# A minibinder at the surface of a RelE/StbE toxin

Target, a RelE/StbE-family mRNA interferase toxin of a type II toxin-antitoxin system from the DPANN group: MSYEFIFTTLCEKQINKATRKNPLLKKIINNKIDEITLHPHHYKPLRYNFAGERRVHIMRNYVLKFKIDEKNKIITFIFFGHHDKAY

Starting minibinder, 90 residues: PPKDPNDIFDRSRRALPRYILIVNVNAARENGIDAEGFAAELAPLVEAGDEGGAKAVIRKYFKDHPKTRERLLKELKEAMKDLREQAKLQ

The predicted pose of the binder on its target:
Amino acid sequence: MSYEFIFTTLCEKQINKATRKNPLLKKIINNKIDEITLHPHHYKPLRYNFAGERRVHIMRNYVLKFKIDEKNKIITFIFFGHHDKAY
Amino acid sequence: PPKDPNDIFDRSRRALPRYILIVNVNAARENGIDAEGFAAELAPLVEAGDEGGAKAVIRKYFKDHPKTRERLLKELKEAMKDLREQAKLQ
Repeated sequence: MSYEFIFTTLCEKQINKATRKNPLLKKIINNKIDEITLHPHHYKPLRYNFAGERRVHIMRNYVLKFKIDEKNKIITFIFFGHHDKAY
Repeated sequence: PPKDPNDIFDRSRRALPRYILIVNVNAARENGIDAEGFAAELAPLVEAGDEGGAKAVIRKYFKDHPKTRERLLKELKEAMKDLREQAKLQ
């Protein structure tokens, strides 16, 4: 079963800004979100990140970060931005 | 412009009230509180965006669980703020 998802306000603003004039990017993000909600444990947390943040790359230049609430079966997308700004 | 029923922002906005409800109801179950009664009172208030009403219901049901009560009240305030702010991004 797929997980539900929500955006933080920051992440929504970041995606909205990046995709406002880029519908292809928005479709790619949509497809990636669908993949993540169906297979959330495919994306493992970083070894030294006790906050449990996970990340995926989009089109080489973007990073989408999220956290999983296992108890409540929901994914929160917390950050979207250029690879250079994600580190 | 035509609305896309799969628009990721609309999907998130629809899920946020359900998320708020699930978190609160699961906290009630974990503390031995009447989760069914709590959900019946809380759900329509969350769906209506009635933050004050939702807080009052949380205080009522968690009166004997102050640490959990204060955590849920803080989380509700943040989630309701997100819901309001995201509605403006439409």

The site spans the target's strand from Glu4 to Phe7, the helices beside it, and the stretch from Lys71 to Ile74. The binder's helix 1 lies across this surface, while its helix 4 reaches the region around target Thr9 and Glu12.

All structures and binding outcomes here are computational estimates, and none has been measured. Each design makes replacements in the parent sequence, the best binder sequence so far.

## Helix 4 and the binder's N-terminal end

The K67E variant's engagement with the target likely remains steady. Neither lysine nor glutamate at this helix 4 position keeps hold of any target residue, which probably explains why the charge can be reversed. The parent sequence stays.

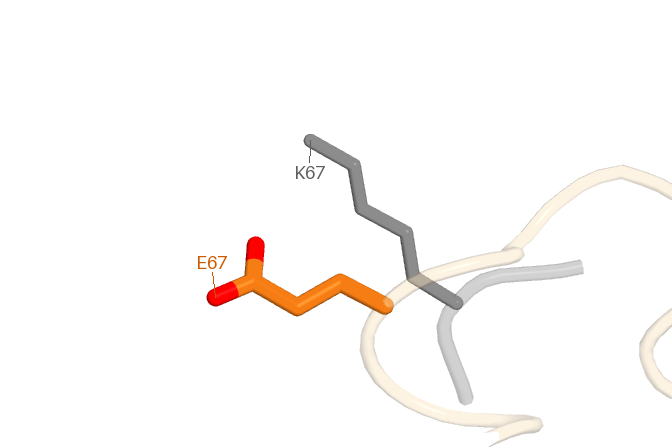
K67E is shown with the old side chain in gray and the new in orange; target residues, blue in close-ups, are too distant to appear here. Throughout, dashed lines are the polar contacts of just the one model drawn; the description keeps to bonds found in a majority of the models.

Applied together, N6Q and F9Q are predicted to be highly detrimental to binding and are dropped. In the parent, loop residue Asn6 only grazes target Asn30, while Phe9 on helix 1 nestles among target Phe7, Glu12, Ile15 and Asn16. The variant cannot be placed reliably, so its contacts are unknown. Losing the aromatic ring is the likelier cause, but neither replacement is tested alone.

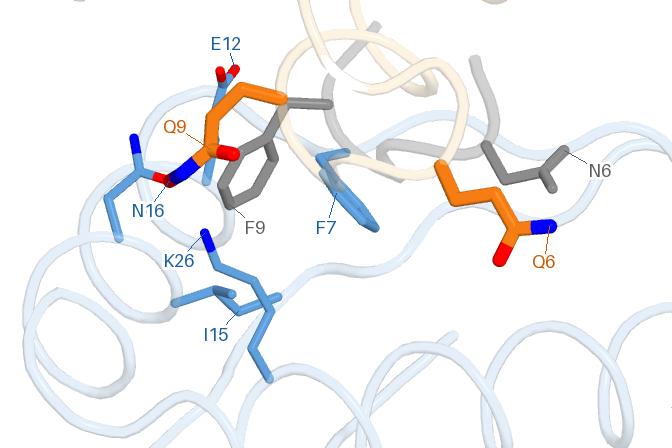
F9Q and N6Q are shown with target Phe7, Glu12, Ile15, Asn16 and Lys26.

## Helix 1 along the target's strands

Our model estimates that I22R boosts binding, and this design becomes the parent sequence. Binder Ile22 simply rests against target Asn72. Arginine keeps that contact, forms a salt bridge with target Glu4, and hydrogen-bonds to the backbone of target Asn72 and Lys73. A hydrogen-bond donor seems to suit this polar patch better than a hydrocarbon. Elsewhere, binder Phe9 gains contact with target Lys26.

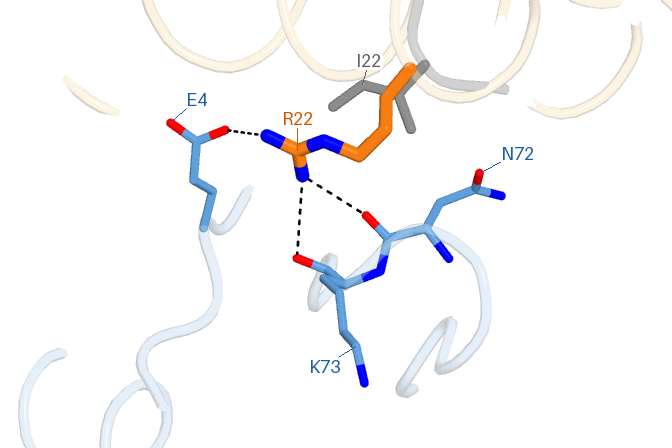
I22R is shown with target Glu4, Asn72 and Lys73.

Benchmarked against the parent sequence, A15G ranks far lower for predicted binding and is discarded. Binder Ala15 sits against target Glu4, whereas glycine only skims the strand. Removing the methyl group may both loosen the fit and destabilize helix 1. Binder Arg71 also comes near target Lys71, a possible source of repulsion.

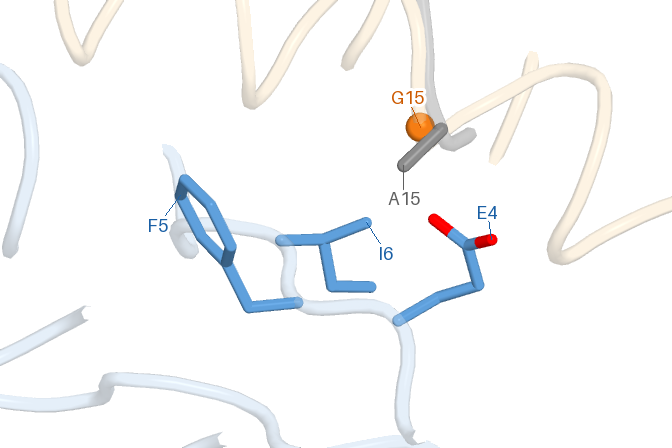
A15G is shown with target Glu4, Phe5 and Ile6.

Binding-wise, the R22K variant is predicted to be about unchanged, so Arg22 stays. Lysine keeps the hydrogen bond to the backbone of target Asn72 but loses the links to target Glu4 and Lys73. The salt bridge from this position therefore appears dispensable.

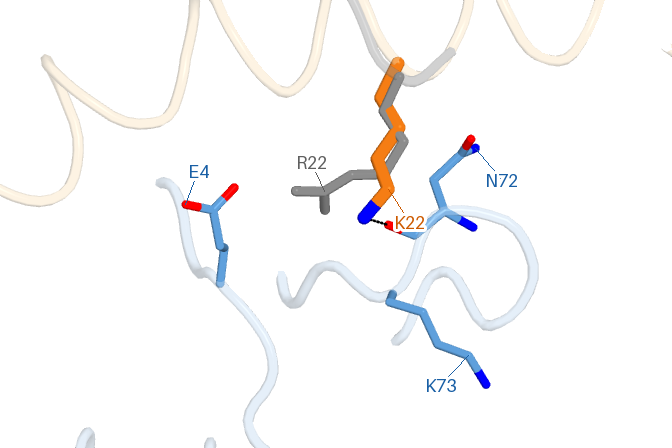
R22K is shown with target Glu4, Asn72 and Lys73.

With R18P and Y19Q, engagement likely fades sharply, and neither is kept. Proline gives up binder Arg18's salt bridge to target Glu4, and binder Arg22 loses its bridge too. Binder Tyr19 lies against target Ile6, Asn72 and Ile74, while glutamine meets target Glu4 and Ile74. The lost charge, the lost ring and a proline within the helix could each contribute.

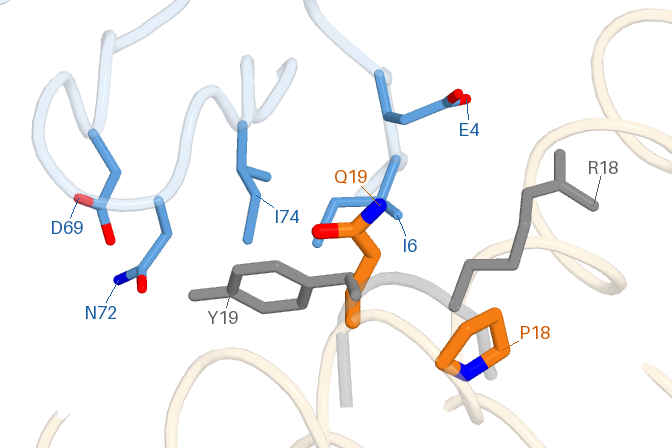
Y19Q and R18P are shown with target Glu4, Ile6, Asp69, Asn72 and Ile74.

Applied to this binder, S12W is predicted to be neutral for binding, and Ser12 remains. Serine lies along target Phe5, Ile6 and Phe7 and hydrogen-bonds to the backbone of the last. Tryptophan covers target Ile6, Phe7 and Glu12 without that bond, and binder Arg13 loses its salt bridge to target Glu12. There seems to be room for a large ring, whose surface may offset the lost polar contacts.

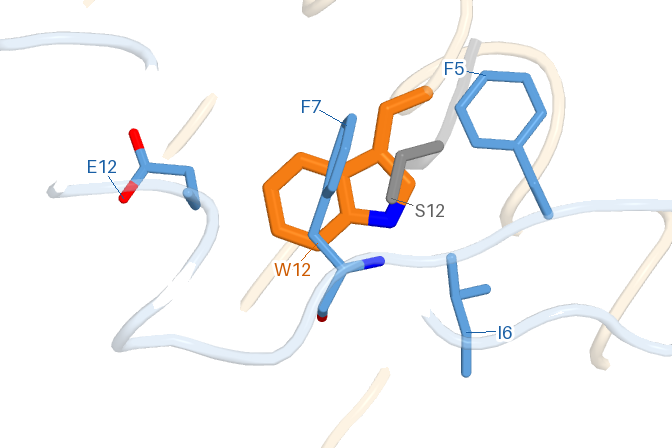
S12W is shown with target Phe5, Ile6, Phe7 and Glu12.

Our model estimates that V23P greatly diminishes binding, so it is dropped. Both side chains touch target Asn72, and the contacts do not explain the result. Proline lacks the amide hydrogen needed inside a helix and probably distorts helix 1.

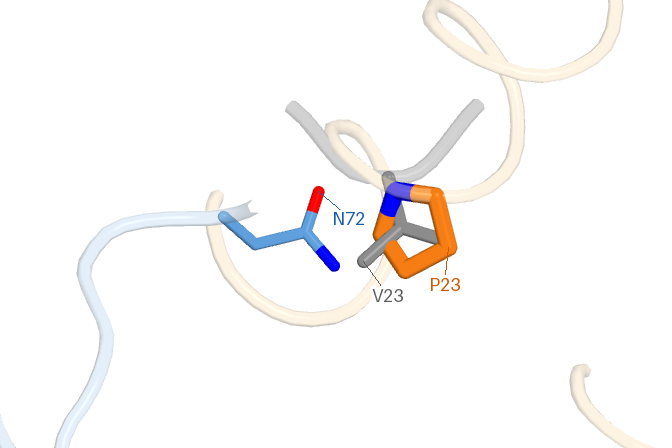
V23P is shown with target Asn72.

## Binder position 22 and the end of helix 4

Benchmarked against the parent sequence, R22S ranks about equally for predicted binding and is not adopted. Serine makes no link to target Glu4 or Lys73, but it still touches and hydrogen-bonds to target Asn72. Arginine, lysine and serine all bond to that residue and isoleucine does not, suggesting that this matters more than length or charge.

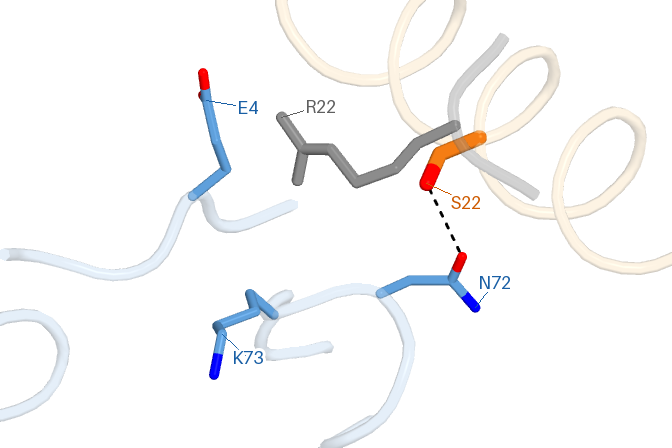
R22S is shown with target Glu4, Asn72 and Lys73.

Binding-wise, the design with R22Q and Q86V is predicted to be severely impaired, and the parent stands. Binder Gln22, though polar, touches target Asn72 without a hydrogen bond. On helix 4, valine loses Gln86's bond to the backbone of target Phe7 and its contact with target Glu12. Binder Leu89 also leaves target Lys13. The cost cannot be assigned to either replacement alone.

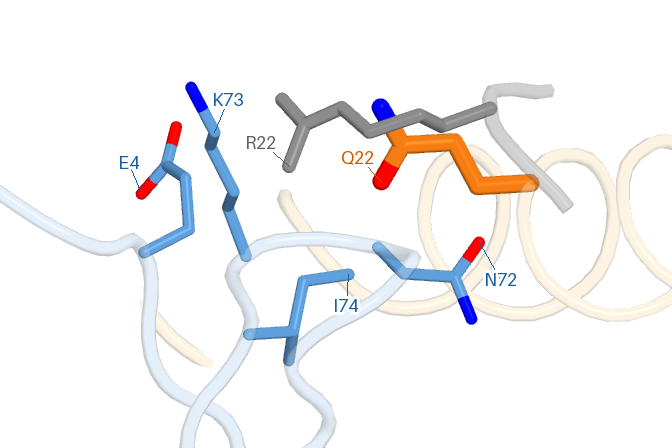
R22Q is shown with target Glu4, Asn72, Lys73 and Ile74.

With R22V and E85D, engagement likely fades, so both are set aside. Valine leans on target Asn72 with none of arginine's polar bonds, much as isoleucine does. Either acid at binder position 85 merely brushes target Thr9. This points toward position 22 as the cause without isolating it.

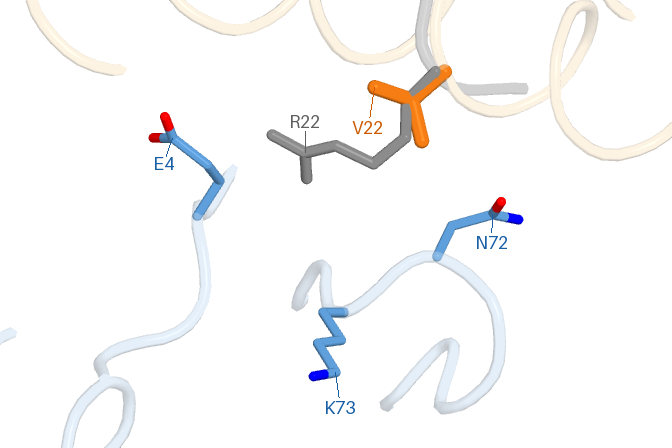
R22V is shown with target Glu4, Asn72 and Lys73.

## Around target Phe5 and Phe7

Applied to this binder, I8Q is predicted to be strongly detrimental to binding and is discarded. Binder Ile8, at the start of helix 1, fits among target Phe5, Phe7, Asn30 and Ile33. Glutamine keeps these neighbors and even adds hydrogen bonds to target Asp34 and the backbone of target Asn30. These probably fail to repay the cost of burying an amide in a largely hydrophobic pocket. Binder Asp7 and Phe9 also lose their hold on target Lys26.

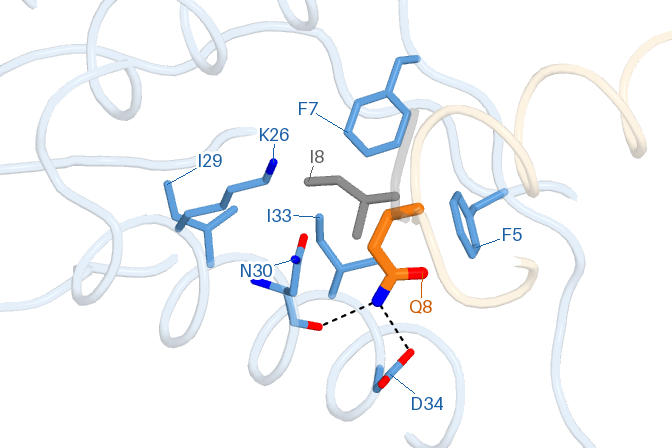
I8Q is shown with target Phe5, Phe7, Lys26, Ile29, Asn30, Ile33 and Asp34.

Our model estimates that S12Y with E78K boosts binding, and both join I22R in the parent sequence. Tyrosine lays a ring along target Phe5, Ile6 and Phe7 and, unlike tryptophan, retains a hydrogen bond to the Phe7 backbone. On helix 4, Lys78 bonds to the backbone of the same target residue, where Glu78 has no lasting contact. Binder Ile8 shifts from target Ile33 toward Lys26 and Ile29, while binder Arg13 and Leu16 release target Glu12 and Ile6, respectively. Either replacement, or both, may supply the gain.

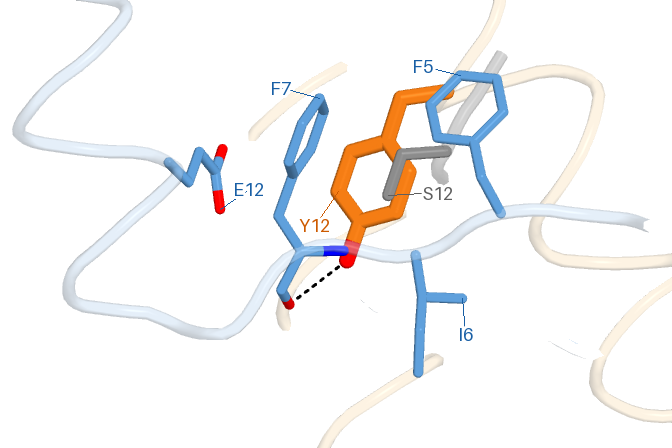
S12Y is shown with target Phe5, Ile6, Phe7 and Glu12.

## The middle and far end of helix 1

Benchmarked against this new parent, N26V ranks about equally for predicted binding and is not carried forward. Binder Asn26 hydrogen-bonds to target Asn72, whereas valine makes only glancing contact with target Lys71 and Asn72. This bond seems to add little, perhaps because binder Arg22 already holds the loop.

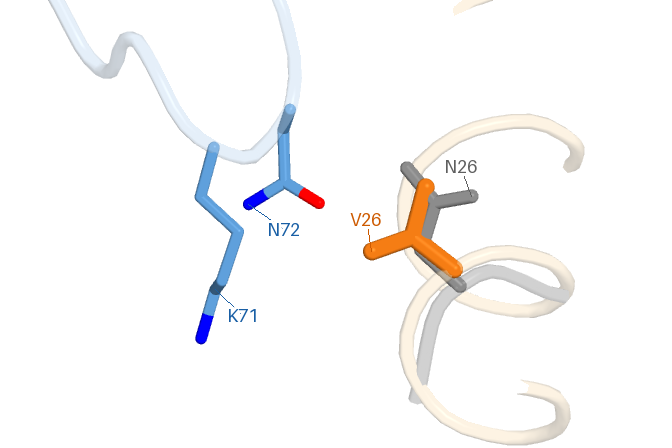
N26V is shown with target Lys71 and Asn72.

Binding-wise, the design with A15G and Y19L is predicted to be greatly impaired and is dropped. Glycine keeps only a faint contact with target Glu4, leucine meets target Ile6 and Ile74 as tyrosine does, and binder Tyr12 loses its bond to target Phe7. A15G is already costly in an earlier parent, so this pair says little about leucine.

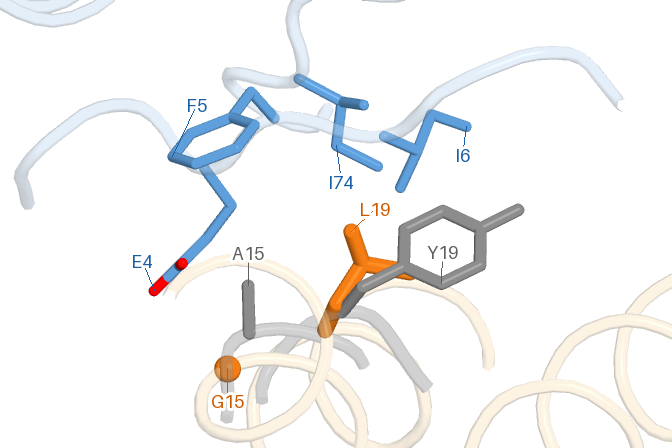
Y19L and A15G are shown with target Glu4, Phe5, Ile6 and Ile74.

With Y19L alone, engagement likely fades sharply, so binder Tyr19 stays. Leucine here touches target Glu4 and Ile74 but leaves Ile6, and binder Ile8 slips away from target Lys26 and Ile29. Hydrophobicity alone appears insufficient. The longer, flat tyrosine may span the target's Ile6 and Ile74 better and help seat the helix.

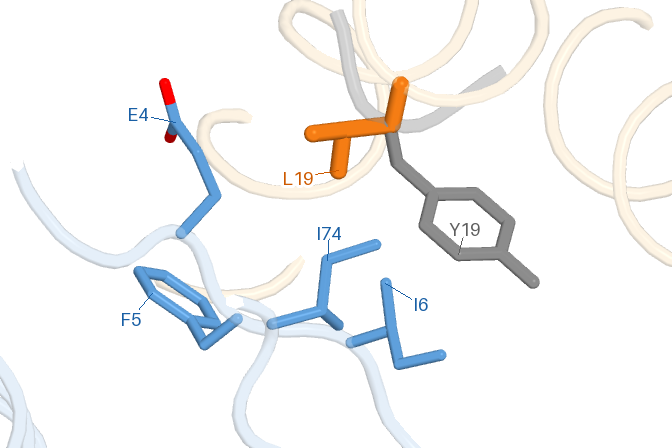
Y19L is shown with target Glu4, Phe5, Ile6 and Ile74.

Applied together, L21Y and E75I are predicted to be neutral for binding, leaving the parent as it is. These positions, on helices 1 and 4, have no persistent target partner before or after replacement, which plausibly explains their tolerance.

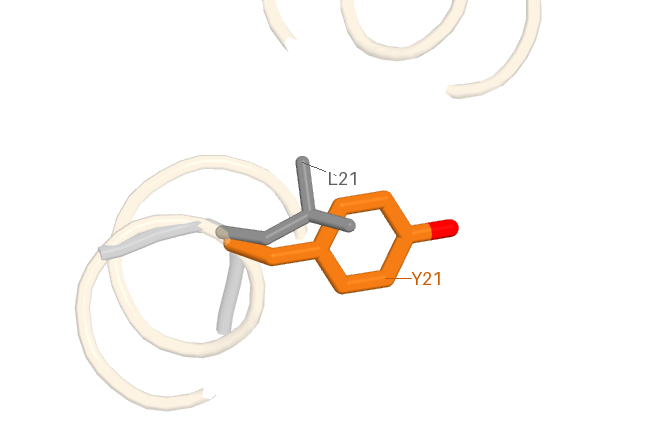
L21Y is shown with no target residue near enough to be drawn.

## The whole interface

The best design carries S12Y, I22R and E78K, has a confidently modelled interface, and ranks far above the start for predicted binding: PPKDPNDIFDRYRRALPRYILRVNVNAARENGIDAEGFAAELAPLVEAGDEGGAKAVIRKYFKDHPKTRERLLKELKKAMKDLREQAKLQ

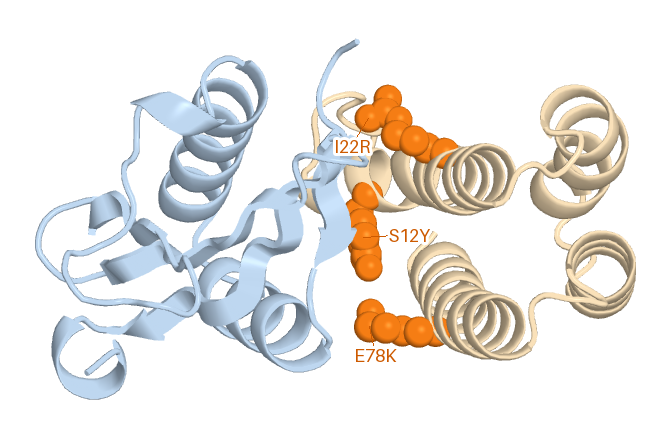
The final complex is shown with the target in pale blue, the binder in pale orange, and the S12Y, I22R and E78K side chains as orange spheres.

The predictions favor an intact helix 1 with nonpolar anchors. Binder Ile8 sits beside target Phe7, and the ring of binder Tyr19 covers target Ile6 and Ile74. Binder Phe9, against target Ile15, probably serves as another anchor. Binder Tyr12 and Lys78 are favored as a pair, both bonding to the backbone of target Phe7.

At binder position 22, they favor a side chain that hydrogen-bonds to target Asn72, as arginine, lysine and serine do. Binder Arg18, facing target Glu4, and Gln86, facing target Glu12, are prudent to keep, though each is replaced only alongside another residue.

The predictions disfavor proline within helix 1, glycine at binder position 15, glutamine at 8 and leucine at 19. The replacements tried at binder positions 21, 67 and 75, away from the target, bring no expected gain.